# Tuning a nanobody against a Kurthia amidase

The starting design is a 115-residue nanobody modelled against an N-acetylmuramoyl-L-alanine amidase family protein from Kurthia, possibly a single domain of it. All structures and outcomes here come from computation, and none has been measured in an experiment.

Target sequence: MKFLFDYGHGGNDPGAVYGKRKESNDVLRLGQAVAKRLRAAGAVVDETRTKDTTLSLNARKKRENASKYDYFISFHRNAIAPEKAHGAEVFTYPTASNKAKKLAKQLQDALVGVGFKNRGVKTAGYYVLKYTKAPAVLLEVGFIDHTTDNKLFDGRFDEIVEAIVCVLRKLK

Starting nanobody: QVQLVESGGALVQPGGSLRLSCAASGFNVGSYVMRWYRQAPGKEREWVAGMNGRTGSTSYEDSVKGRFTISRDDARNTVYLQMNSLKPEDTAVYYCNVNKGGDYWGQGTQVTVSS

In silico complex, binder last:
Amino acid sequence: MKFLFDYGHGGNDPGAVYGKRKESNDVLRLGQAVAKRLRAAGAVVDETRTKDTTLSLNARKKRENASKYDYFISFHRNAIAPEKAHGAEVFTYPTASNKAKKLAKQLQDALVGVGFKNRGVKTAGYYVLKYTKAPAVLLEVGFIDHTTDNKLFDGRFDEIVEAIVCVLRKLK
Amino acid sequence: QVQLVESGGALVQPGGSLRLSCAASGFNVGSYVMRWYRQAPGKEREWVAGMNGRTGSTSYEDSVKGRFTISRDDARNTVYLQMNSLKPEDTAVYYCNVNKGGDYWGQGTQVTVSS
Repeated sequence: MKFLFDYGHGGNDPGAVYGKRKESNDVLRLGQAVAKRLRAAGAVVDETRTKDTTLSLNARKKRENASKYDYFISFHRNAIAPEKAHGAEVFTYPTASNKAKKLAKQLQDALVGVGFKNRGVKTAGYYVLKYTKAPAVLLEVGFIDHTTDNKLFDGRFDEIVEAIVCVLRKLK
Repeated sequence: QVQLVESGGALVQPGGSLRLSCAASGFNVGSYVMRWYRQAPGKEREWVAGMNGRTGSTSYEDSVKGRFTISRDDARNTVYLQMNSLKPEDTAVYYCNVNKGGDYWGQGTQVTVSS
């Protein structure tokens, strides 16, 4: 099983920010913890970045297109306005394969099982979902601008990692 | 360099409609959270509407729900605020905002709702 993990933003682009908290750091930390566990279970996990570095949308697409991956997973944290929304969402492209839709449901259920409010599986026209060849999902692991979700992200970090790993290690 | 330029503010009658535009440069509106804020004279700047550019999800302040709609045009890298059923209390300078490693603001556009 060969994964490509994509960690949103990075470097000159921290993504959404709430106080000192940066989306780019949260998703790097989470994605690397998941990748470490999957590699220990025998999976190949490539990453679009491994540090807090600037990476364009086109560079992420090119990395995915340069090899045949079984799945592409983009890690993000959501935002809208301070304390206005919370919960987890998983996105696929509107014309996504059945493999991507199934994975999105499994990952959404796993995040809800950790304690995130269920905002559902949805579709979006986001660049990395549109232009990648592998079955692709985008995770919105709670809202970075909501206290409830940040308490879950920090206080149940290991459970979030385990929930995601449990889904991914069982893929064919 | 991040820039936001609002336009479309005008004087309108109560019950009228107006569409504000926010032309963005230096980043892709489809990758970030875009927001509208407003500030009436003597008041604090208040959040009005937001859109996660990545997902298309939207949210609104209670006082504008059902009357205001945030949308975007990716080809023009522009975010809109359609304002319907305007009331005198909607009178304010309207600001476009992006959260990209911090808050960036435009210069604002004046909306005046008056008979």

Residues are numbered sequentially along each chain, not by an antibody scheme. The nanobody's CDR2 sets Arg54 among target Glu23, His76 and Glu140. CDR1 stretches from target His9 and Asp13 to Ile80 and Asp145, while CDR3 follows the target backbone at Gly15 and Val17. Framework Trp47 rests against target Ala81 and Lys84.

Each candidate adds one mutation to the incumbent, the best design so far, and is compared with it.

## CDR1 and the acidic pocket facing CDR2

Ser31→Leu, in CDR1, is predicted to bind far worse. Serine only grazes target His9, Leu57 and Tyr126, and with leucine the nanobody cannot be placed reliably. Such light contacts do not explain so large a loss.

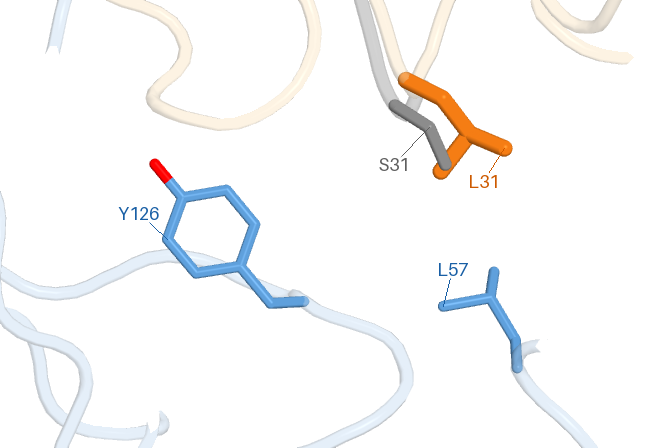
Ser31→Leu beside target Leu57 and Tyr126, with the old side chain gray, the new one orange and target residues blue. Dashes in these pictures mark polar contacts in a single prediction; only those that persist from model to model count as bonds in the text.

Arg54→Lys, in CDR2, is predicted to be harmless, with no clear gain. Arginine forms salt bridges with target Glu23 and Glu140, hydrogen-bonds to His9, His76 and the Arg77 backbone, and lies against His76, Tyr126 and Leu138. Lysine gives up the His9 and Leu138 contacts, and binder Glu61 loses its salt bridge to target Lys84. The retained positive charge probably does the main work. The starting design stays.

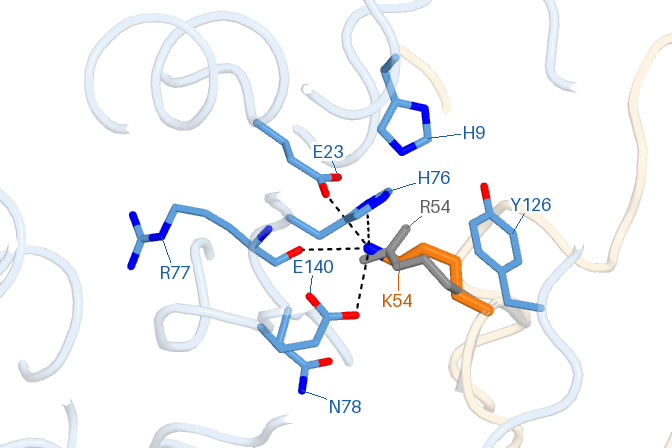
Arg54→Lys among target His9, Glu23, His76 and Glu140.

Arg54→Val is predicted to be very harmful, and yields no dependable pose. A short, uncharged side chain presumably can neither reach the target's glutamates nor balance their charge.

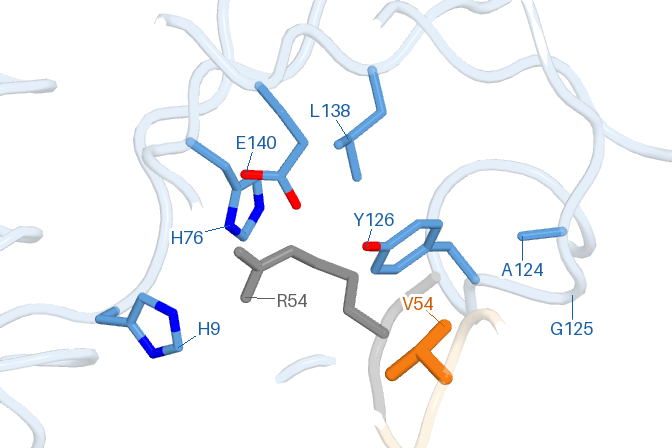
Arg54→Val with target His76, Tyr126, Leu138 and Glu140.

With Arg35→Met, in CDR1, the candidate is predicted to bind worse. Arginine pairs with target Asp145 and hydrogen-bonds to the Ile80 backbone. Methionine is long but has no charge or side-chain donor, which may be why the complex becomes uncertain.

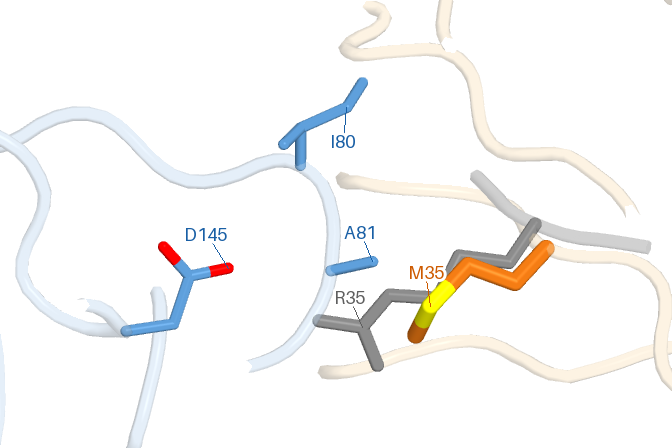
Arg35→Met near target Ile80, Ala81 and Asp145.

## The target loops around Gly15 and Ile80

Asn99→Val, in CDR3, is predicted to bind much worse. Asparagine hydrogen-bonds to the backbone of target Val17, which valine's side chain cannot do. No trustworthy pose emerges, so blaming that bond remains an inference.

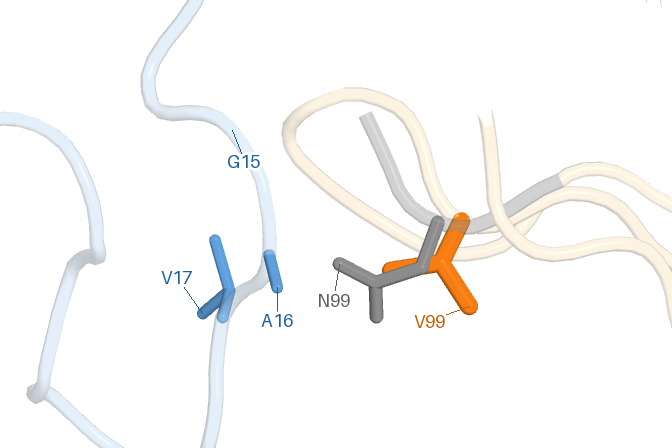
Asn99→Val alongside target Gly15, Ala16 and Val17.

Ser59→Met, in CDR2, is predicted to be helpful. Serine touches only target Ile80, whereas methionine also reaches Lys84 and Ala85. Its flexible, nonpolar chain covers more of this loop, apparently outweighing the loss of the salt bridge between binder Glu61 and target Lys84. This candidate becomes the incumbent.

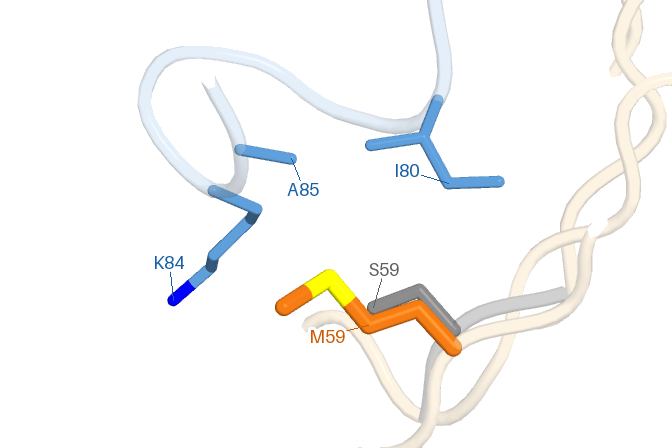
Ser59→Met with target Ile80, Lys84 and Ala85.

In CDR1, Tyr32→Ser is predicted to be harmful. Tyrosine leans on target Asp13 and hydrogen-bonds to it, while serine holds no lasting contact. Elsewhere, binder Arg54 and Thr55 gain backbone hydrogen bonds to target Tyr126 but lose packing on Leu138 and Glu140, respectively. Binder Asn99 settles against target Val17, and binder Gly101 loses its bond to target Gly15. The ring may therefore help seat the other loops too.

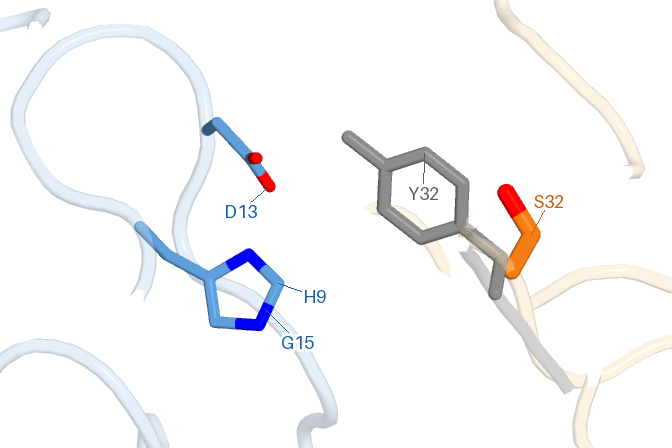
Tyr32→Ser near target His9, Asp13 and Gly15.

## Target Leu57 and the neighbouring pocket

The candidate carrying Ser31→Ile is predicted to bind better. Where serine merely brushes the surface, isoleucine nestles against Leu57 on a target helix. Its isomer leucine fares far worse, albeit in the starting design, so shape probably matters as well as hydrophobicity: isoleucine branches closer to the backbone. Ile31 joins Met59 in the incumbent.

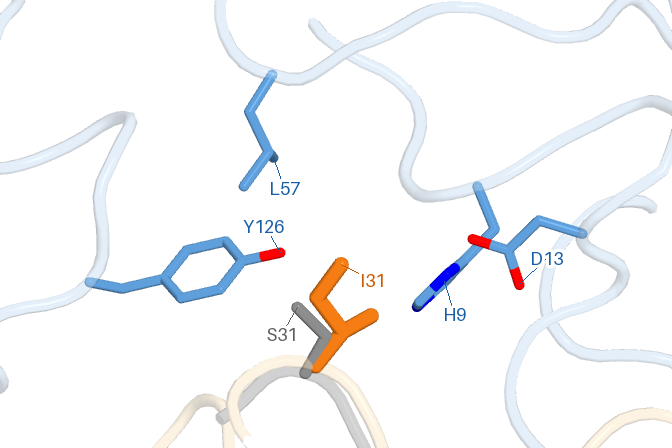
Ser31→Ile with target His9, Asp13, Leu57 and Tyr126.

Arg54→Leu is predicted to bind worse. Leucine still lies against target His76 and Tyr126, but arginine's salt bridges, hydrogen bonds and contact with target Leu138 are gone. Nonpolar bulk seems to meet only part of this pocket's needs.

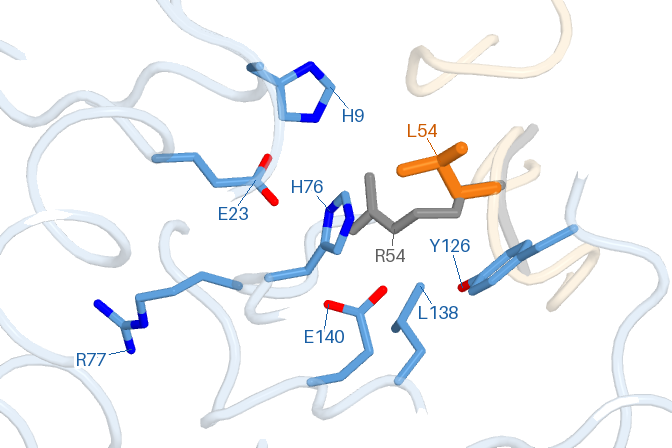
Arg54→Leu among target Glu23, His76, Tyr126 and Glu140.

Arg54→Lys, now alongside Ile31 and Met59, is predicted to bind about as well as the incumbent. Lysine keeps the salt bridges to target Glu23 and Glu140 and the bond to His76, but not the bonds to His9 and Arg77. Binder Thr55 also slips off target Glu140. Charge and reach again appear to count most, and the incumbent keeps its arginine.

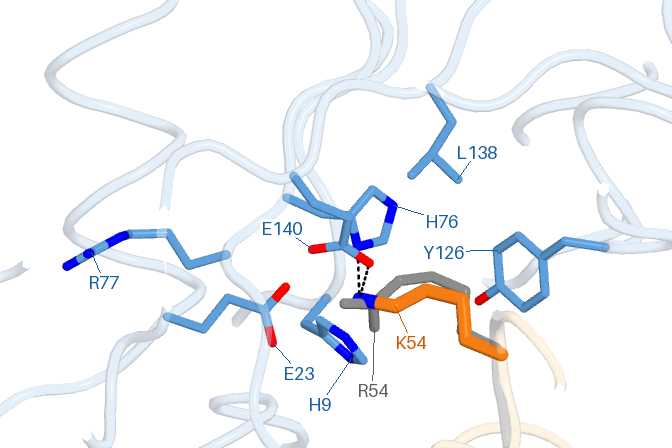
Arg54→Lys with target Glu23, His76, Leu138 and Glu140.

## The fringes of CDR3 and CDR2

Lys100→Thr, in CDR3, is predicted to be strongly harmful. Lysine only skims target Asn12 and Gly15, yet the threonine candidate has no reliable placement. The contacts offer no explanation, though a change in loop shape is possible.

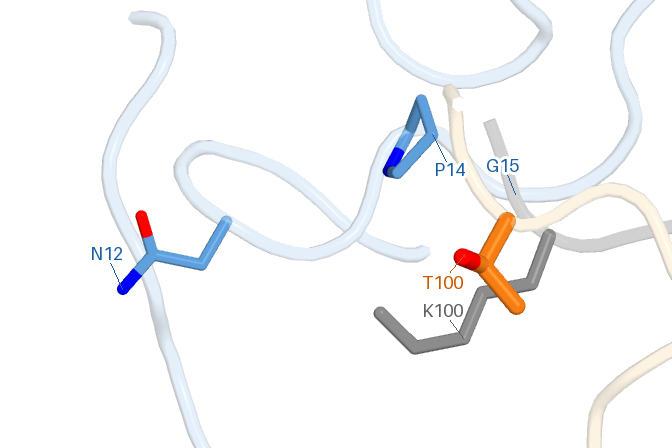
Lys100→Thr near target Asn12, Pro14 and Gly15.

In CDR2, Gly50→Arg is predicted to bind far worse. Glycine makes only glancing contact with target Ile80, and arginine leaves the pose in doubt. There may simply be no room for a large, charged side chain.

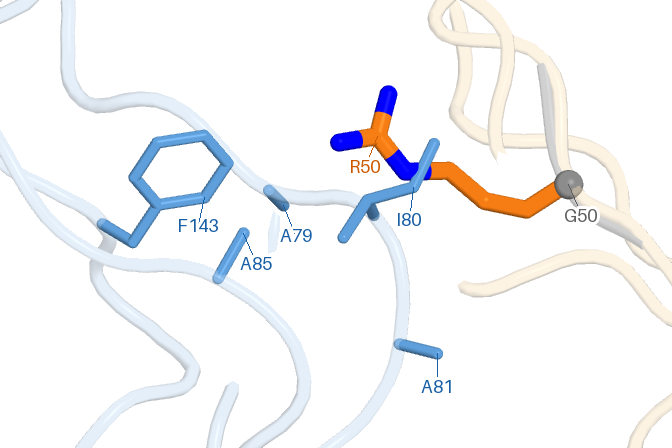
Gly50→Arg laid onto the earlier design's pose, with target Ala79, Ile80, Ala81 and Phe143.

## Around target Ala79 and Phe91

Val33→Thr, in CDR1, is predicted to bind better. Threonine preserves valine's packing against target Ala79 and Ile80 and adds a hydrogen bond to the Ala79 backbone, while binder Asn52 loses its own bond there. Binder Tyr32 and Asn99 also gain contact with target His9 and Ala16, respectively. A hydroxyl on a valine-shaped side chain plausibly suits a loop that offers both nonpolar surface and exposed backbone. Thr33 is carried forward with Ile31 and Met59.

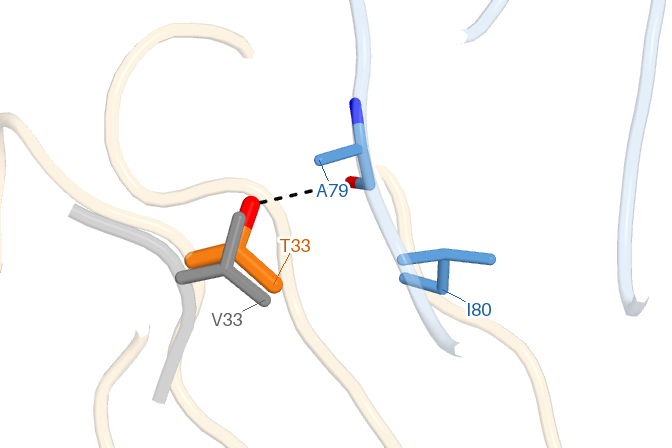
Val33→Thr beside target Ala79 and Ile80.

Thr55→Ser, in CDR2, is predicted to bind much worse. Threonine sits against target Phe91 and Glu140, and serine keeps only Phe91. Binder Arg54 also loses contact with target Leu138, as does binder Asn99 with target Ala16. Threonine's methyl group may brace the loop at the pocket.

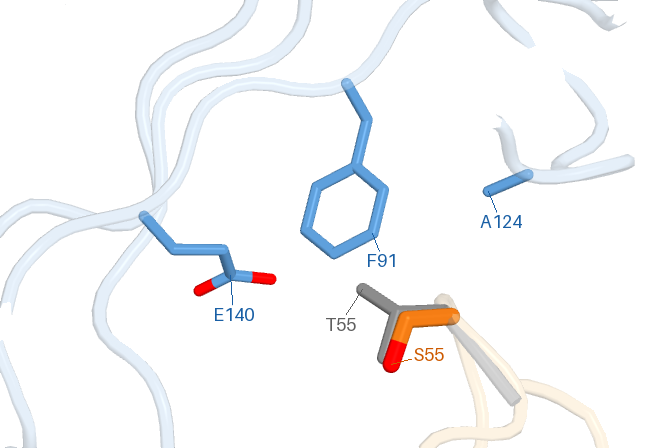
Thr55→Ser with target Phe91, Ala124 and Glu140.

## The surface from target Asp13 to Tyr126

Ile31→Phe is predicted to be harmful. The ring retains isoleucine's contact with target Leu57 and adds Tyr126, so the contacts do not account for the result. Together with the leucine candidate, it suggests that this position is selective about shape.

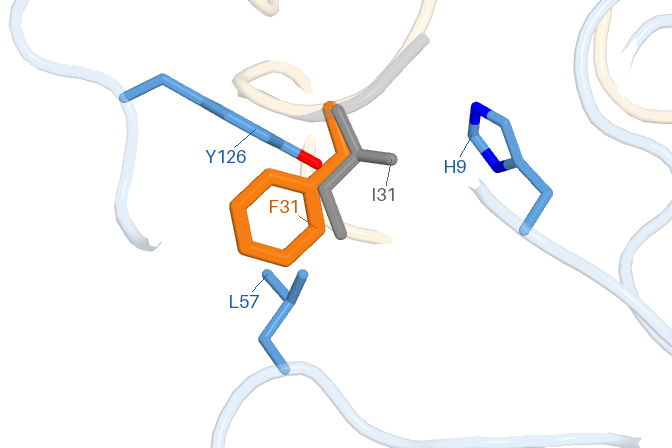
Ile31→Phe near target His9, Leu57 and Tyr126.

With Tyr32→Phe, the nanobody is predicted to bind worse. Phenylalanine stays against target His9 and Asp13 and also meets Gly15, but cannot hydrogen-bond to Asp13. The salt bridge from binder Glu61 to target Lys84 returns without making up the difference. Tyrosine's hydroxyl, held out by the ring, appears to matter.

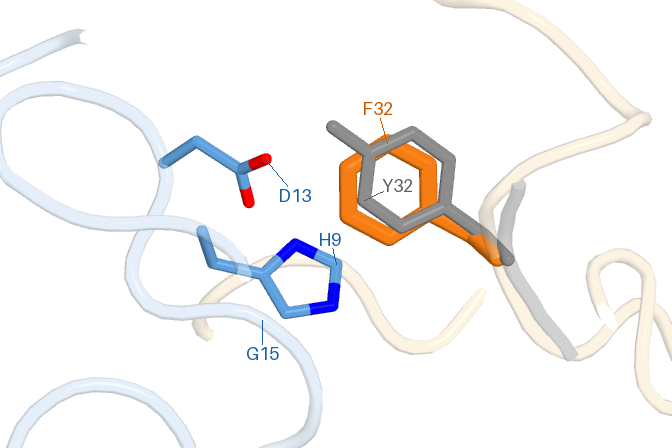
Tyr32→Phe beside target His9, Asp13 and Gly15.

Gly101→Phe, in CDR3, is predicted to be very harmful. Glycine's backbone hydrogen bond to the target Gly15 backbone gives way to ring contact with Pro14. Binder Tyr32 and Asn99 lose their packing on target His9 and Ala16, although binder Glu61 again pairs with target Lys84. Glycine probably allows a close approach that a bulky residue prevents.

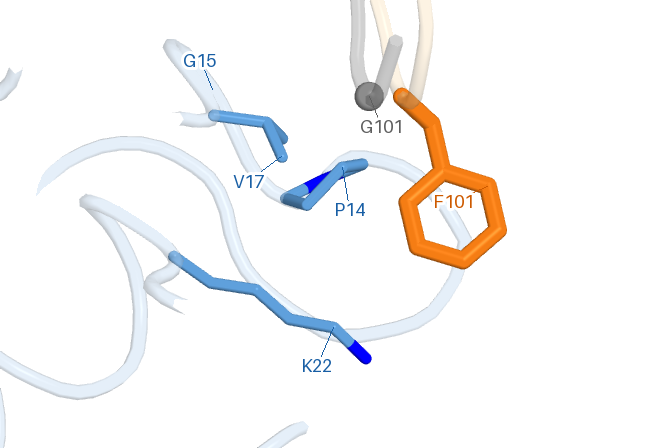
Gly101→Phe with target Pro14, Gly15, Val17 and Lys22.

Thr55→Tyr is predicted to bind far worse. Threonine fits against target Phe91 and Glu140, whereas tyrosine produces no convincing complex. Since serine also fares poorly, the space seems closely matched to threonine.

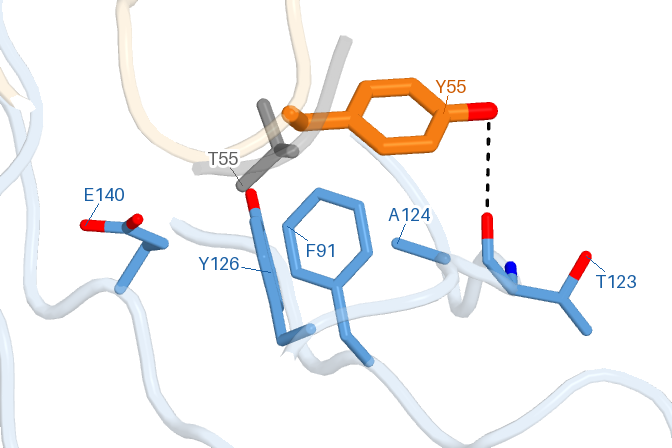
Thr55→Tyr among target Phe91, Thr123, Tyr126 and Glu140.

## The whole interface

The best design carries Ser31→Ile + Val33→Thr + Ser59→Met. It is predicted to bind far better than the starting nanobody, and its interface is modelled with confidence.

Final nanobody: QVQLVESGGALVQPGGSLRLSCAASGFNVGIYTMRWYRQAPGKEREWVAGMNGRTGSTMYEDSVKGRFTISRDDARNTVYLQMNSLKPEDTAVYYCNVNKGGDYWGQGTQVTVSS

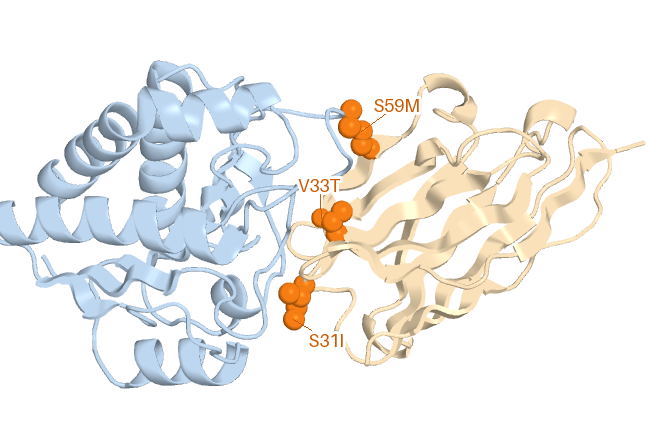
The final complex, with the target pale blue, the binder pale orange and the side chains that differ from the start as orange spheres.

For this target, the predictions favor a long, positively charged side chain at binder position 54, either arginine or lysine, to meet target Glu23 and Glu140. They also favor keeping the binder's other polar anchors: Tyr32 for target Asp13, Arg35 for target Asp145, and Asn99 and Gly101 for the target backbone at Val17 and Gly15.

The predicted gains come from a closer fit around those anchors. Binder position 31 prefers isoleucine against target Leu57, position 33 a threonine that both packs and hydrogen-bonds at target Ala79, and position 59 a methionine spanning target Ile80, Lys84 and Ala85.

In the binder, the predictions argue against nonpolar replacements for the anchors, leucine or phenylalanine at 31, bulk at Gly50 or Gly101, shrinking or enlarging Thr55, and threonine in place of Lys100.